A nanobody against a bacterial DUF1844 domain

A surface that mixes hydrophobic and charged side chains poses a double problem: a binder must cover the former without stripping water from the latter and leaving them unpaired. The site on this bacterial DUF1844 domain-containing protein was such a surface, assembled from helices, loops and an N-terminal strand. All structures described here were computed, and every effect on binding is a prediction rather than a measurement.

Target sequence: MQVDFGEVSFDMLVQSLAASALVHLGDRSDRVTGAKVPPNPVAAVQMIELLALLEEKTQGNLDDREMQLLTKTVRVLRTRLLEVKKNSASGSTSVT

Starting nanobody sequence: QVQLQESGGGSVQAGGSLRLSCVASGSDSDLFEMDWYRQAPGKQRELVAGITGYGFKVYGDFVKGRFTISRDNAKNTVYLQMDSLKPEDTAVYYCAAATLDPDRGYGEYWGHGTQVTVSS

Predicted structure:
């Protein structure tokens, strides 16, 4: 996998953490192998809490677009995390 | 609800160039990322290149600097410039997109593919 970082940006940082969280939530496949891995809620929590820390530490220092991106991202991932935890705890009766 | 439409495939001789395009429609939010994959007969599908809405790019190892991905966020369009093409690049090339939407969550979508054929 060759990576081209171009210019480093705040959006890139948010995107990286979100992508990692989504892999650990079981939603996103590994882009190199194309495989989904089983959910790992502990690793997903770590990625989401890093995003939440960014949200806290950057208060008042983001433009409106950056703030909306970060807030949206944290919210969506937290909702998904709760769903994954509920499915794991309940033994899931869902059929996909 | 995202639809992907590829274009720009075709036949070229080795050493030639092609440019693929993929337009995403049906999304009311920015796309999380757009990617190109390829699959040759009898082989597994493999990542060619991917790009986020913010310009972060990845390439498969076989690309070796020959291909360039780019994106026009205003048009939700991704491009793949393919230079120095080799017969080994012959495959169906698929566009893929991912969305992260507060109402629908994470989604992945696929186009129907465009054929690229490189002759000796």
């Amino acid at each position: 996998m060759q990576v081209d970082f171009g210019e480093v940006s705040f959006d890139m940082l948010v995107q990286s953490l979100a992508a990692s969280a989504l892999v650990h939530l079981g939603d996103r496949s590994d882009r190199v192998t194309g495989a989904k891995v089983p959910p790992n809620p502990v690793a997903a929590v770590q990625m989401i809490e890093l995003l939440a820390l960014l949200e806290e530490k950057t208060q008042g220092n983001l433009d409106d677009r950056e703030m909306q991106l970060l807030t949206k991202t944290v919210r969506v991932l937290r909702t998904r995390l709760l769903e994954v935890k509920k499915n794991s705890a309940s033994g899931s009766t869902s059929v996909t | 609800q995202v639809q992907l439409q590829e274009s720009g495939g075709g036949s070229v001789q080795a050493g030639g160039s092609l440019r693929l395009s993929c337009v995403a429609s049906g999304s009311d939010s920015d796309l999380f990322e757009m990617d190109w994959y390829r699959q040759a007969p009898g082989k597994q599908r493999e990542l060619v290149a991917g790009i986020t809405g913010y310009g972060f790019k990845v390439y498969g190892d076989f690309v070796k600097g020959r291909f360039t991905i780019s994106r026009d966020n205003a048009k939700n369009t991704v491009y793949l410039q393919m230079d120095s093409l080799k017969p080994e690049d012959t495959a169906v090339y698929y566009c893929a997109a991912a969305t992260l939407d507060p109402d629908r969550g994470y989604g992945e979508y696929w186009g129907h593919g465009t054929q690229v054929t490189v002759s000796s």

Residues are numbered sequentially along each chain, not by an antibody scheme. All mutations were in the nanobody's binding loops, CDR1 to CDR3, and each step was made on, and compared with, the running best.

The first step combined D35E, G55N and L100Y, one in each loop, and according to the structural model it decreased binding. D35 had formed a salt bridge with target R31, G55 had grazed target D4, and L100 had rested on target L22 and V76. Every replacement was larger, so crowding was possible, but the variant could not be placed reliably.

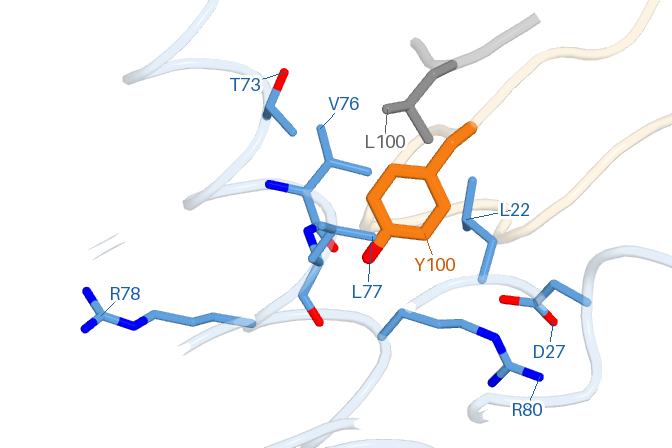
L100Y overlaid on the earlier pose near target L22, T73 and V76, with the old side chain gray, the new one orange and target residues blue. These views use one predicted model apiece and draw its polar contacts as dashes; only those that persist from model to model count as bonds in the text.

The variant with D35N in CDR1 and E108I in CDR3 was, as modelled, seemingly a weaker binder. Two negative charges were removed, one paired with target R31 and one at the fringe of target D27, R28 and S29. No dependable pose emerged, though poorer complementarity to the arginines was a plausible cause.

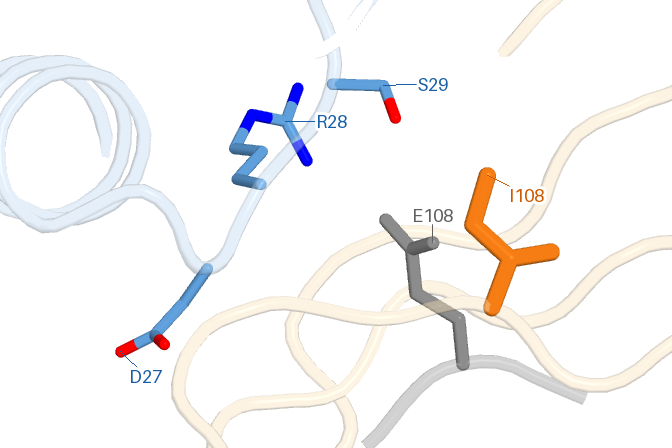
E108I overlaid on the earlier pose beside target D27, R28 and S29.

After F32R in CDR1, with T52P and F56Y in CDR2, predicted binding was reduced. F32 had covered target Q15, A18, A19 and L22, T52 had met Q15, and F56 had lain against V3, F5 and M12. The new geometry was uncertain, but a charge on a largely nonpolar helical face could have been costly.

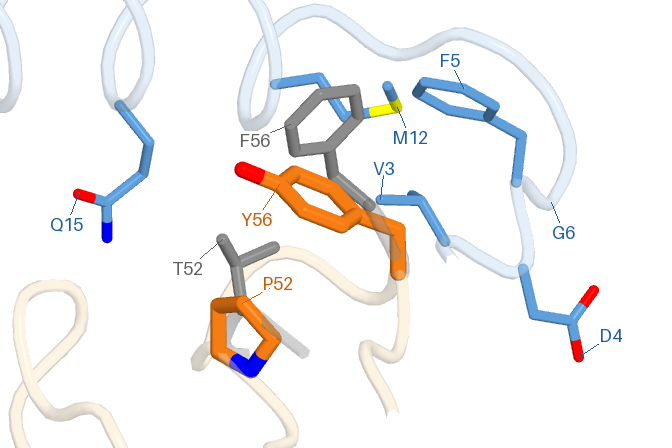
F56Y and T52P with target V3, F5, M12 and Q15.

What T52A and V58Y, both in CDR2, did to modelled binding was strengthen it. Alanine drew back from target Q15, while tyrosine took over valine's contacts with target M1 and V3, perhaps covering them more broadly. Elsewhere, binder E108 gained hydrogen bonds to target S29. Both mutations entered the running best.

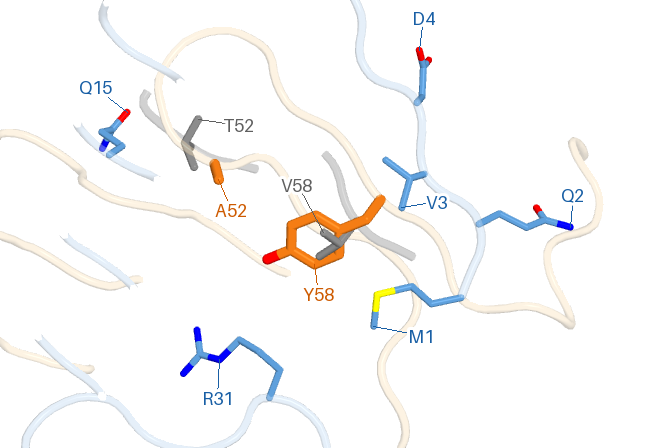
V58Y and T52A with target M1, V3 and Q15.

Upon F32Y in CDR1 and K57E in CDR2, the complex was predicted to form far less readily, and its arrangement was left unresolved. Tyrosine added a hydroxyl to the ring that had covered target A18, A19 and L22. Glutamate put an acid where K57 had lain against target D4. Either hydroxyl burial or charge repulsion might have been responsible.

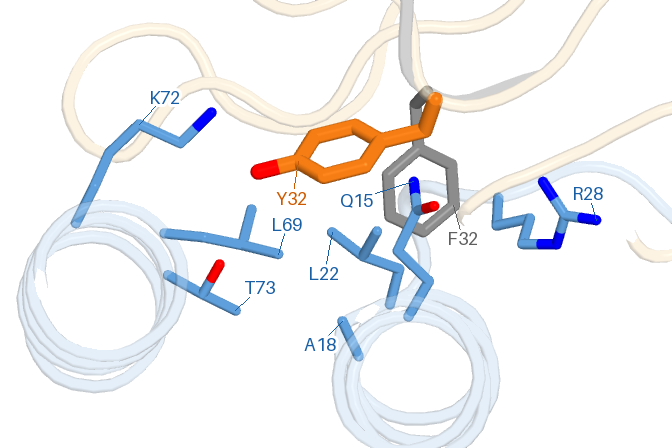
F32Y overlaid on the earlier pose near target Q15, A18 and L22.

Under D35M in CDR1 and L100F in CDR3, computed affinity went down. Methionine still touched target R31 but could not form a salt bridge. Phenylalanine kept leucine's contacts with target L22, T73 and V76 but lost the backbone hydrogen bond to K72, and binder Y106 switched its hydrogen bond from target R28 to R31. Nonpolar contact apparently did not repay the polar losses.

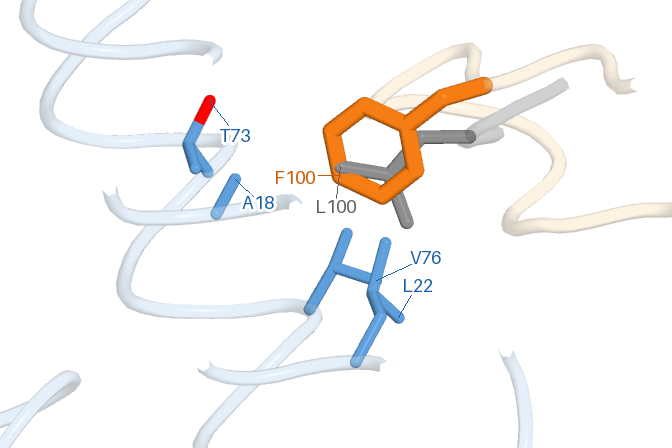
L100F with target L22, T73 and V76.

According to the model, F56M in CDR2 with P102D and G107V in CDR3 increased binding. Methionine held target V3 and F5 but not M12, and V107 made no lasting contact. D102 exchanged proline's contact with target K72 for a salt bridge to R75, a plausible source of the gain. Binder Y37 gained a hydrogen bond to target R31, while Y106 and E108 lost theirs. All three mutations were carried forward.

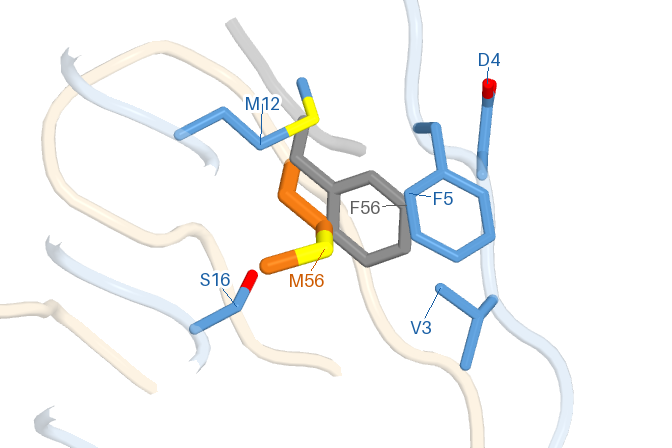
F56M with target V3, F5 and M12.

The variant with F32Q in CDR1 and G55H and Y58L in CDR2 was modelled as a much weaker binder. A polar amide replaced the ring on the target helix, histidine added bulk near target D4, and leucine replaced the ring against target M1 and V3. Without a trustworthy pose, these effects could not be separated.

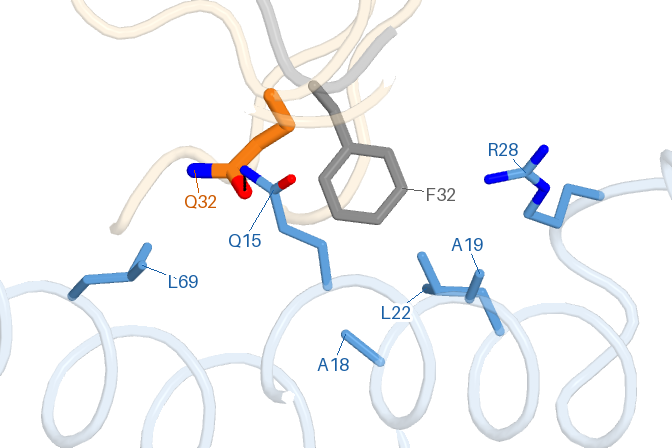
F32Q with target Q15, A18, A19 and L22.

Following Y58G in CDR2 and Y106N in CDR3, expected binding was sharply reduced, and the model settled on no clear arrangement. One tyrosine had covered target M1 and V3, the other L22, D27 and R28. Shrinking both probably removed too much contact surface.

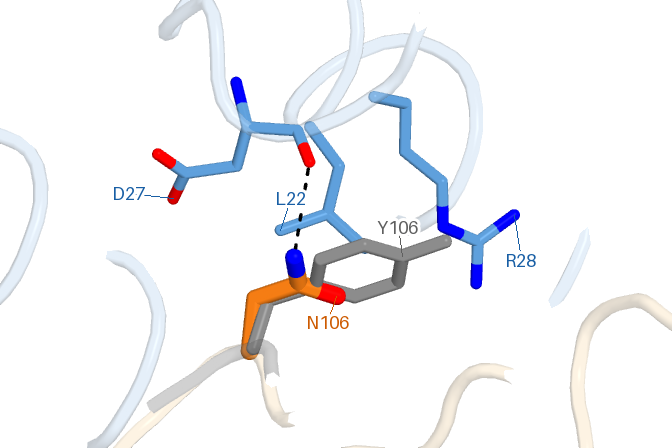
Y106N with target L22, D27 and R28.

What E33Q, Y54F and Y106K, one in each loop, did to predicted binding was weaken it greatly. E33 had bridged target R28 and R31, Y54 had touched D11, and Y106 had lain against R28 and its neighbours. The pose was uncertain, but losing an acid and adding a lysine beside arginines may have been unfavorable.

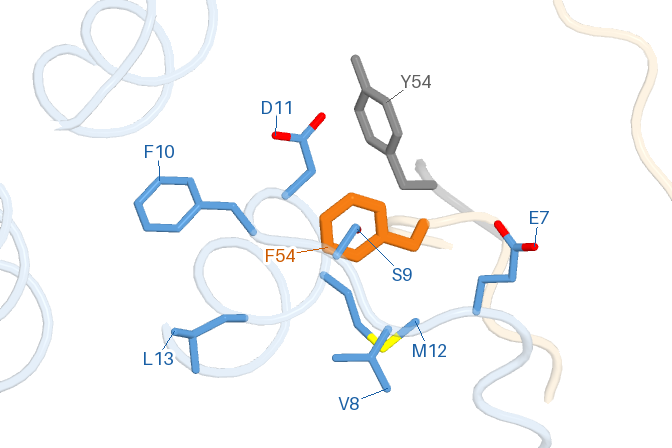
Y54F overlaid on the earlier pose near target D11 and M12.

Upon F32I, G53N and Y106A, again one in each loop, the modelled complex formed less readily. Isoleucine left the target helix and merely brushed R28. N53, like glycine, only skimmed target Q15, and A106 kept tyrosine's partners. The salt bridge from binder D35 to target R31 and the hydrogen bond from L100 to K72 also disappeared, and new contacts by binder Y37 and E108 evidently did not compensate.

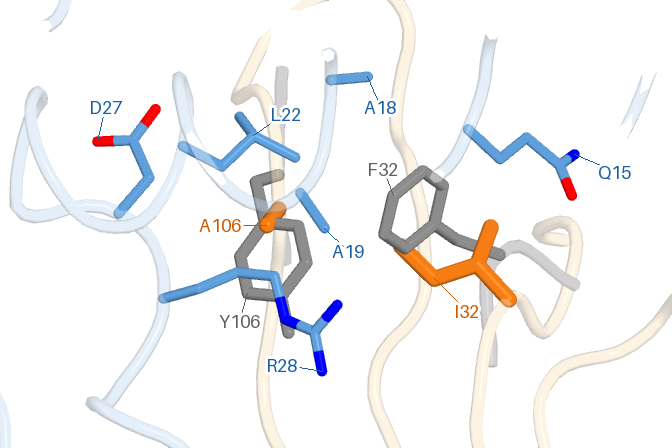
Y106A and F32I with target Q15, A18, A19, L22, D27 and R28.

Under G53D and Y58N in CDR2, predicted affinity held roughly steady. D53 scarcely reached target Q15, and N58 kept target M1 but lost V3. Position 58 thus seemed not to require a ring. The running best was unchanged.

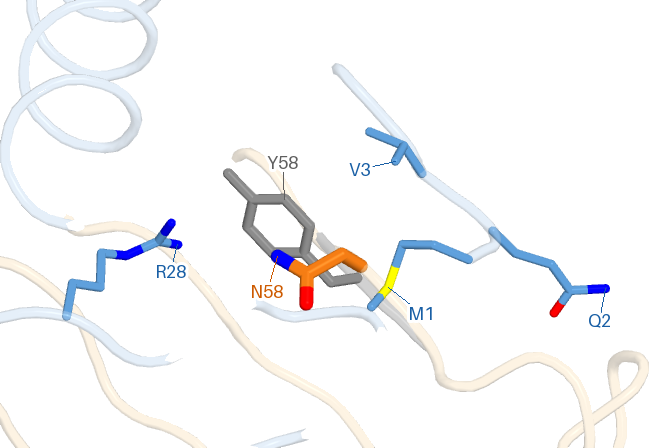
Y58N with target M1 and V3.

According to the model, G53N and Y58D at the same positions increased binding. D58 retained target M1 and V3 and added a salt bridge to R31, which lost its hydrogen bond to binder Y37. N53 stayed marginal, but neighbouring Y54 gained a backbone hydrogen bond to target Q15 and contact with L69. The contrast with N58 suggested that charge helped, although position 53 differed too. Both mutations were kept.

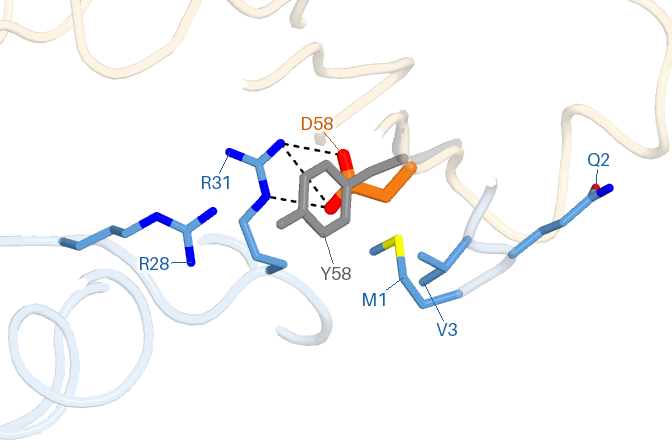
Y58D with target M1, V3 and R31.

The variant with Y59W in CDR2 and D101G in CDR3 was, in the modelled complex, seemingly a stronger binder. Tryptophan preserved the backbone hydrogen bond to target Q2 and spread its larger ring along Q2, V3 and D4. Glycine removed an acid that had only grazed target K72 and V76. Binder N53 gained a backbone hydrogen bond to target Q15, and E33 settled against R28. Both mutations joined the running best.

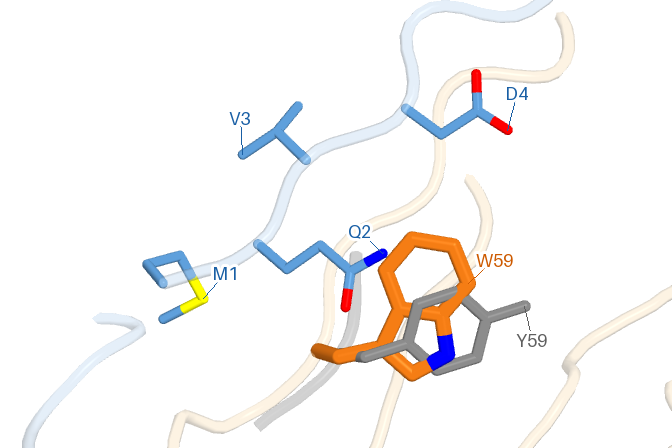
Y59W with target Q2, V3 and D4.

After E33M in CDR1 and D102S in CDR3, computed binding was greatly reduced, and no reliable pose was found. Neither replacement could supply the charge that had paired E33 with target R28 and R31, and D102 with R75. Those salt bridges probably mattered, though their separate worth remained unknown.

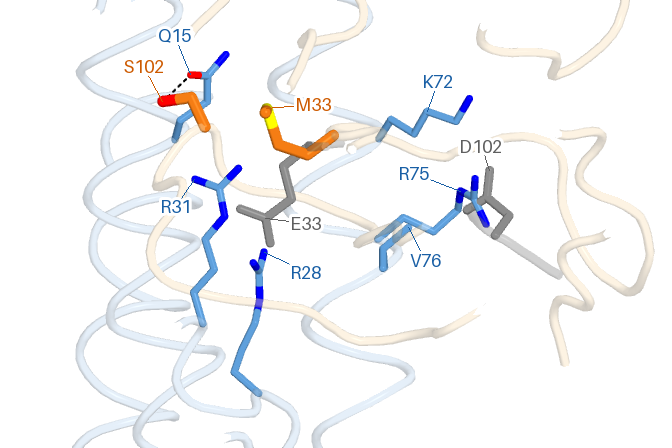
E33M and D102S with target R28, R31 and R75.

What D58F and W59Y in CDR2 did to predicted binding was weaken it. Phenylalanine touched target M1, V3 and R31 but forfeited the salt bridge. Tyrosine kept the backbone bond to Q2 without tryptophan's broad contact. Either loss could have accounted for the decline.

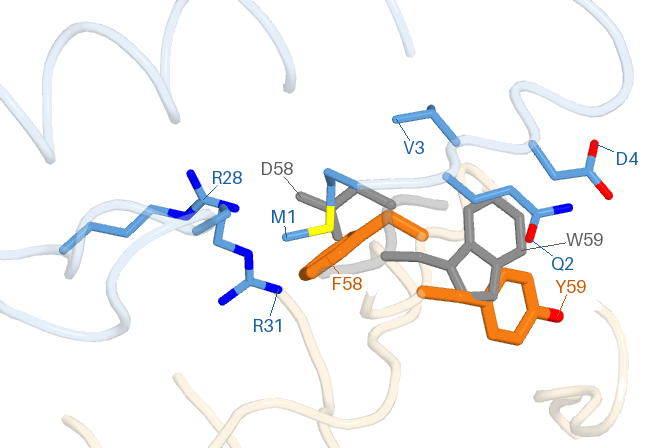
D58F and W59Y with target M1, Q2, V3, D4 and R31.

Upon A52T in CDR2 and G101D in CDR3, both reversions, the complex was expected to form less readily. Threonine replaced alanine's simple contact with target Q15 by a hydrogen bond, and aspartate again only grazed target K72 and V76. The contacts did not explain this result.

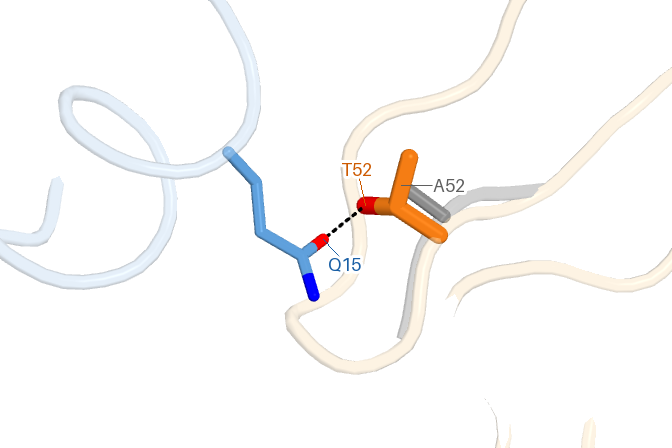
A52T with target Q15.

Under F32L in CDR1 and K57R in CDR2, computed affinity went down. Arginine added a salt bridge to target D4, but leucine lost A18, A19 and L22 and the backbone hydrogen bond to Q15. Binder A52 and N53 also disengaged from Q15. The new ion pair apparently could not offset uncovering the helix.

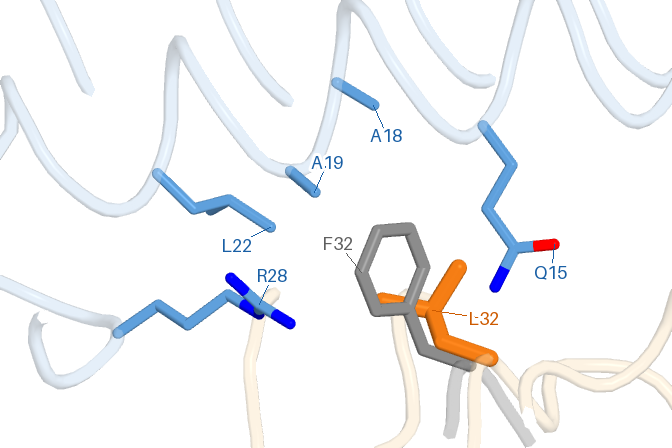
F32L with target Q15, A18, A19 and L22.

The overall best design carried T52A, G53N, F56M, V58D, Y59W, D101G, P102D and G107V. It was predicted, with a confidently modelled interface, to bind far better than the start.

Final nanobody sequence: QVQLQESGGGSVQAGGSLRLSCVASGSDSDLFEMDWYRQAPGKQRELVAGIANYGMKDWGDFVKGRFTISRDNAKNTVYLQMDSLKPEDTAVYYCAAATLGDDRGYVEYWGHGTQVTVSS

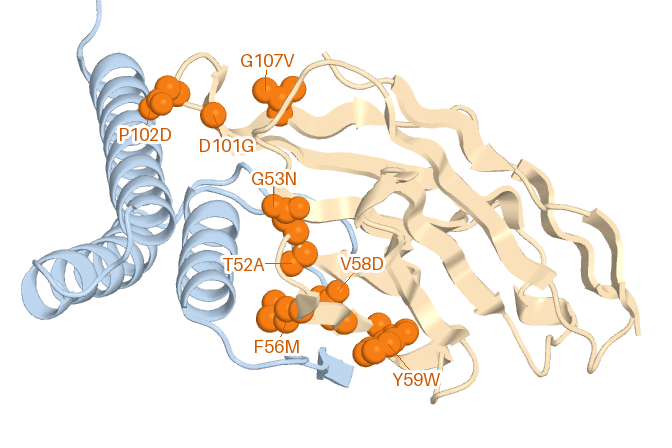
The final complex, with the target pale blue, the binder pale orange and side chains that differ from the start as orange spheres.

Because mutations came in groups, the lessons for single positions were inferences. The predictions favored phenylalanine at binder position 32, over target Q15, A18, A19 and L22, with L100 and Y106 covering the adjoining surface around L22. Along the target's N-terminal strand, they favored backbone pairing through binder positions 57 and 59, a broad tryptophan at 59 and a nonpolar side chain at 56. Small residues were preferred at 52 and 101, at least in combination.

Around this core, the predictions favored acids facing the target's basic residues: E33 for R28 and R31, D35 and D58 for R31, and D102 for R75. The unmutated D30 and E108 also paired with target K72 and K36 in the final model. The changes to avoid were neutralizing the arginine-paired acids, enlarging L100, and replacing F32 or Y106, since every variant that did so was predicted to bind less well.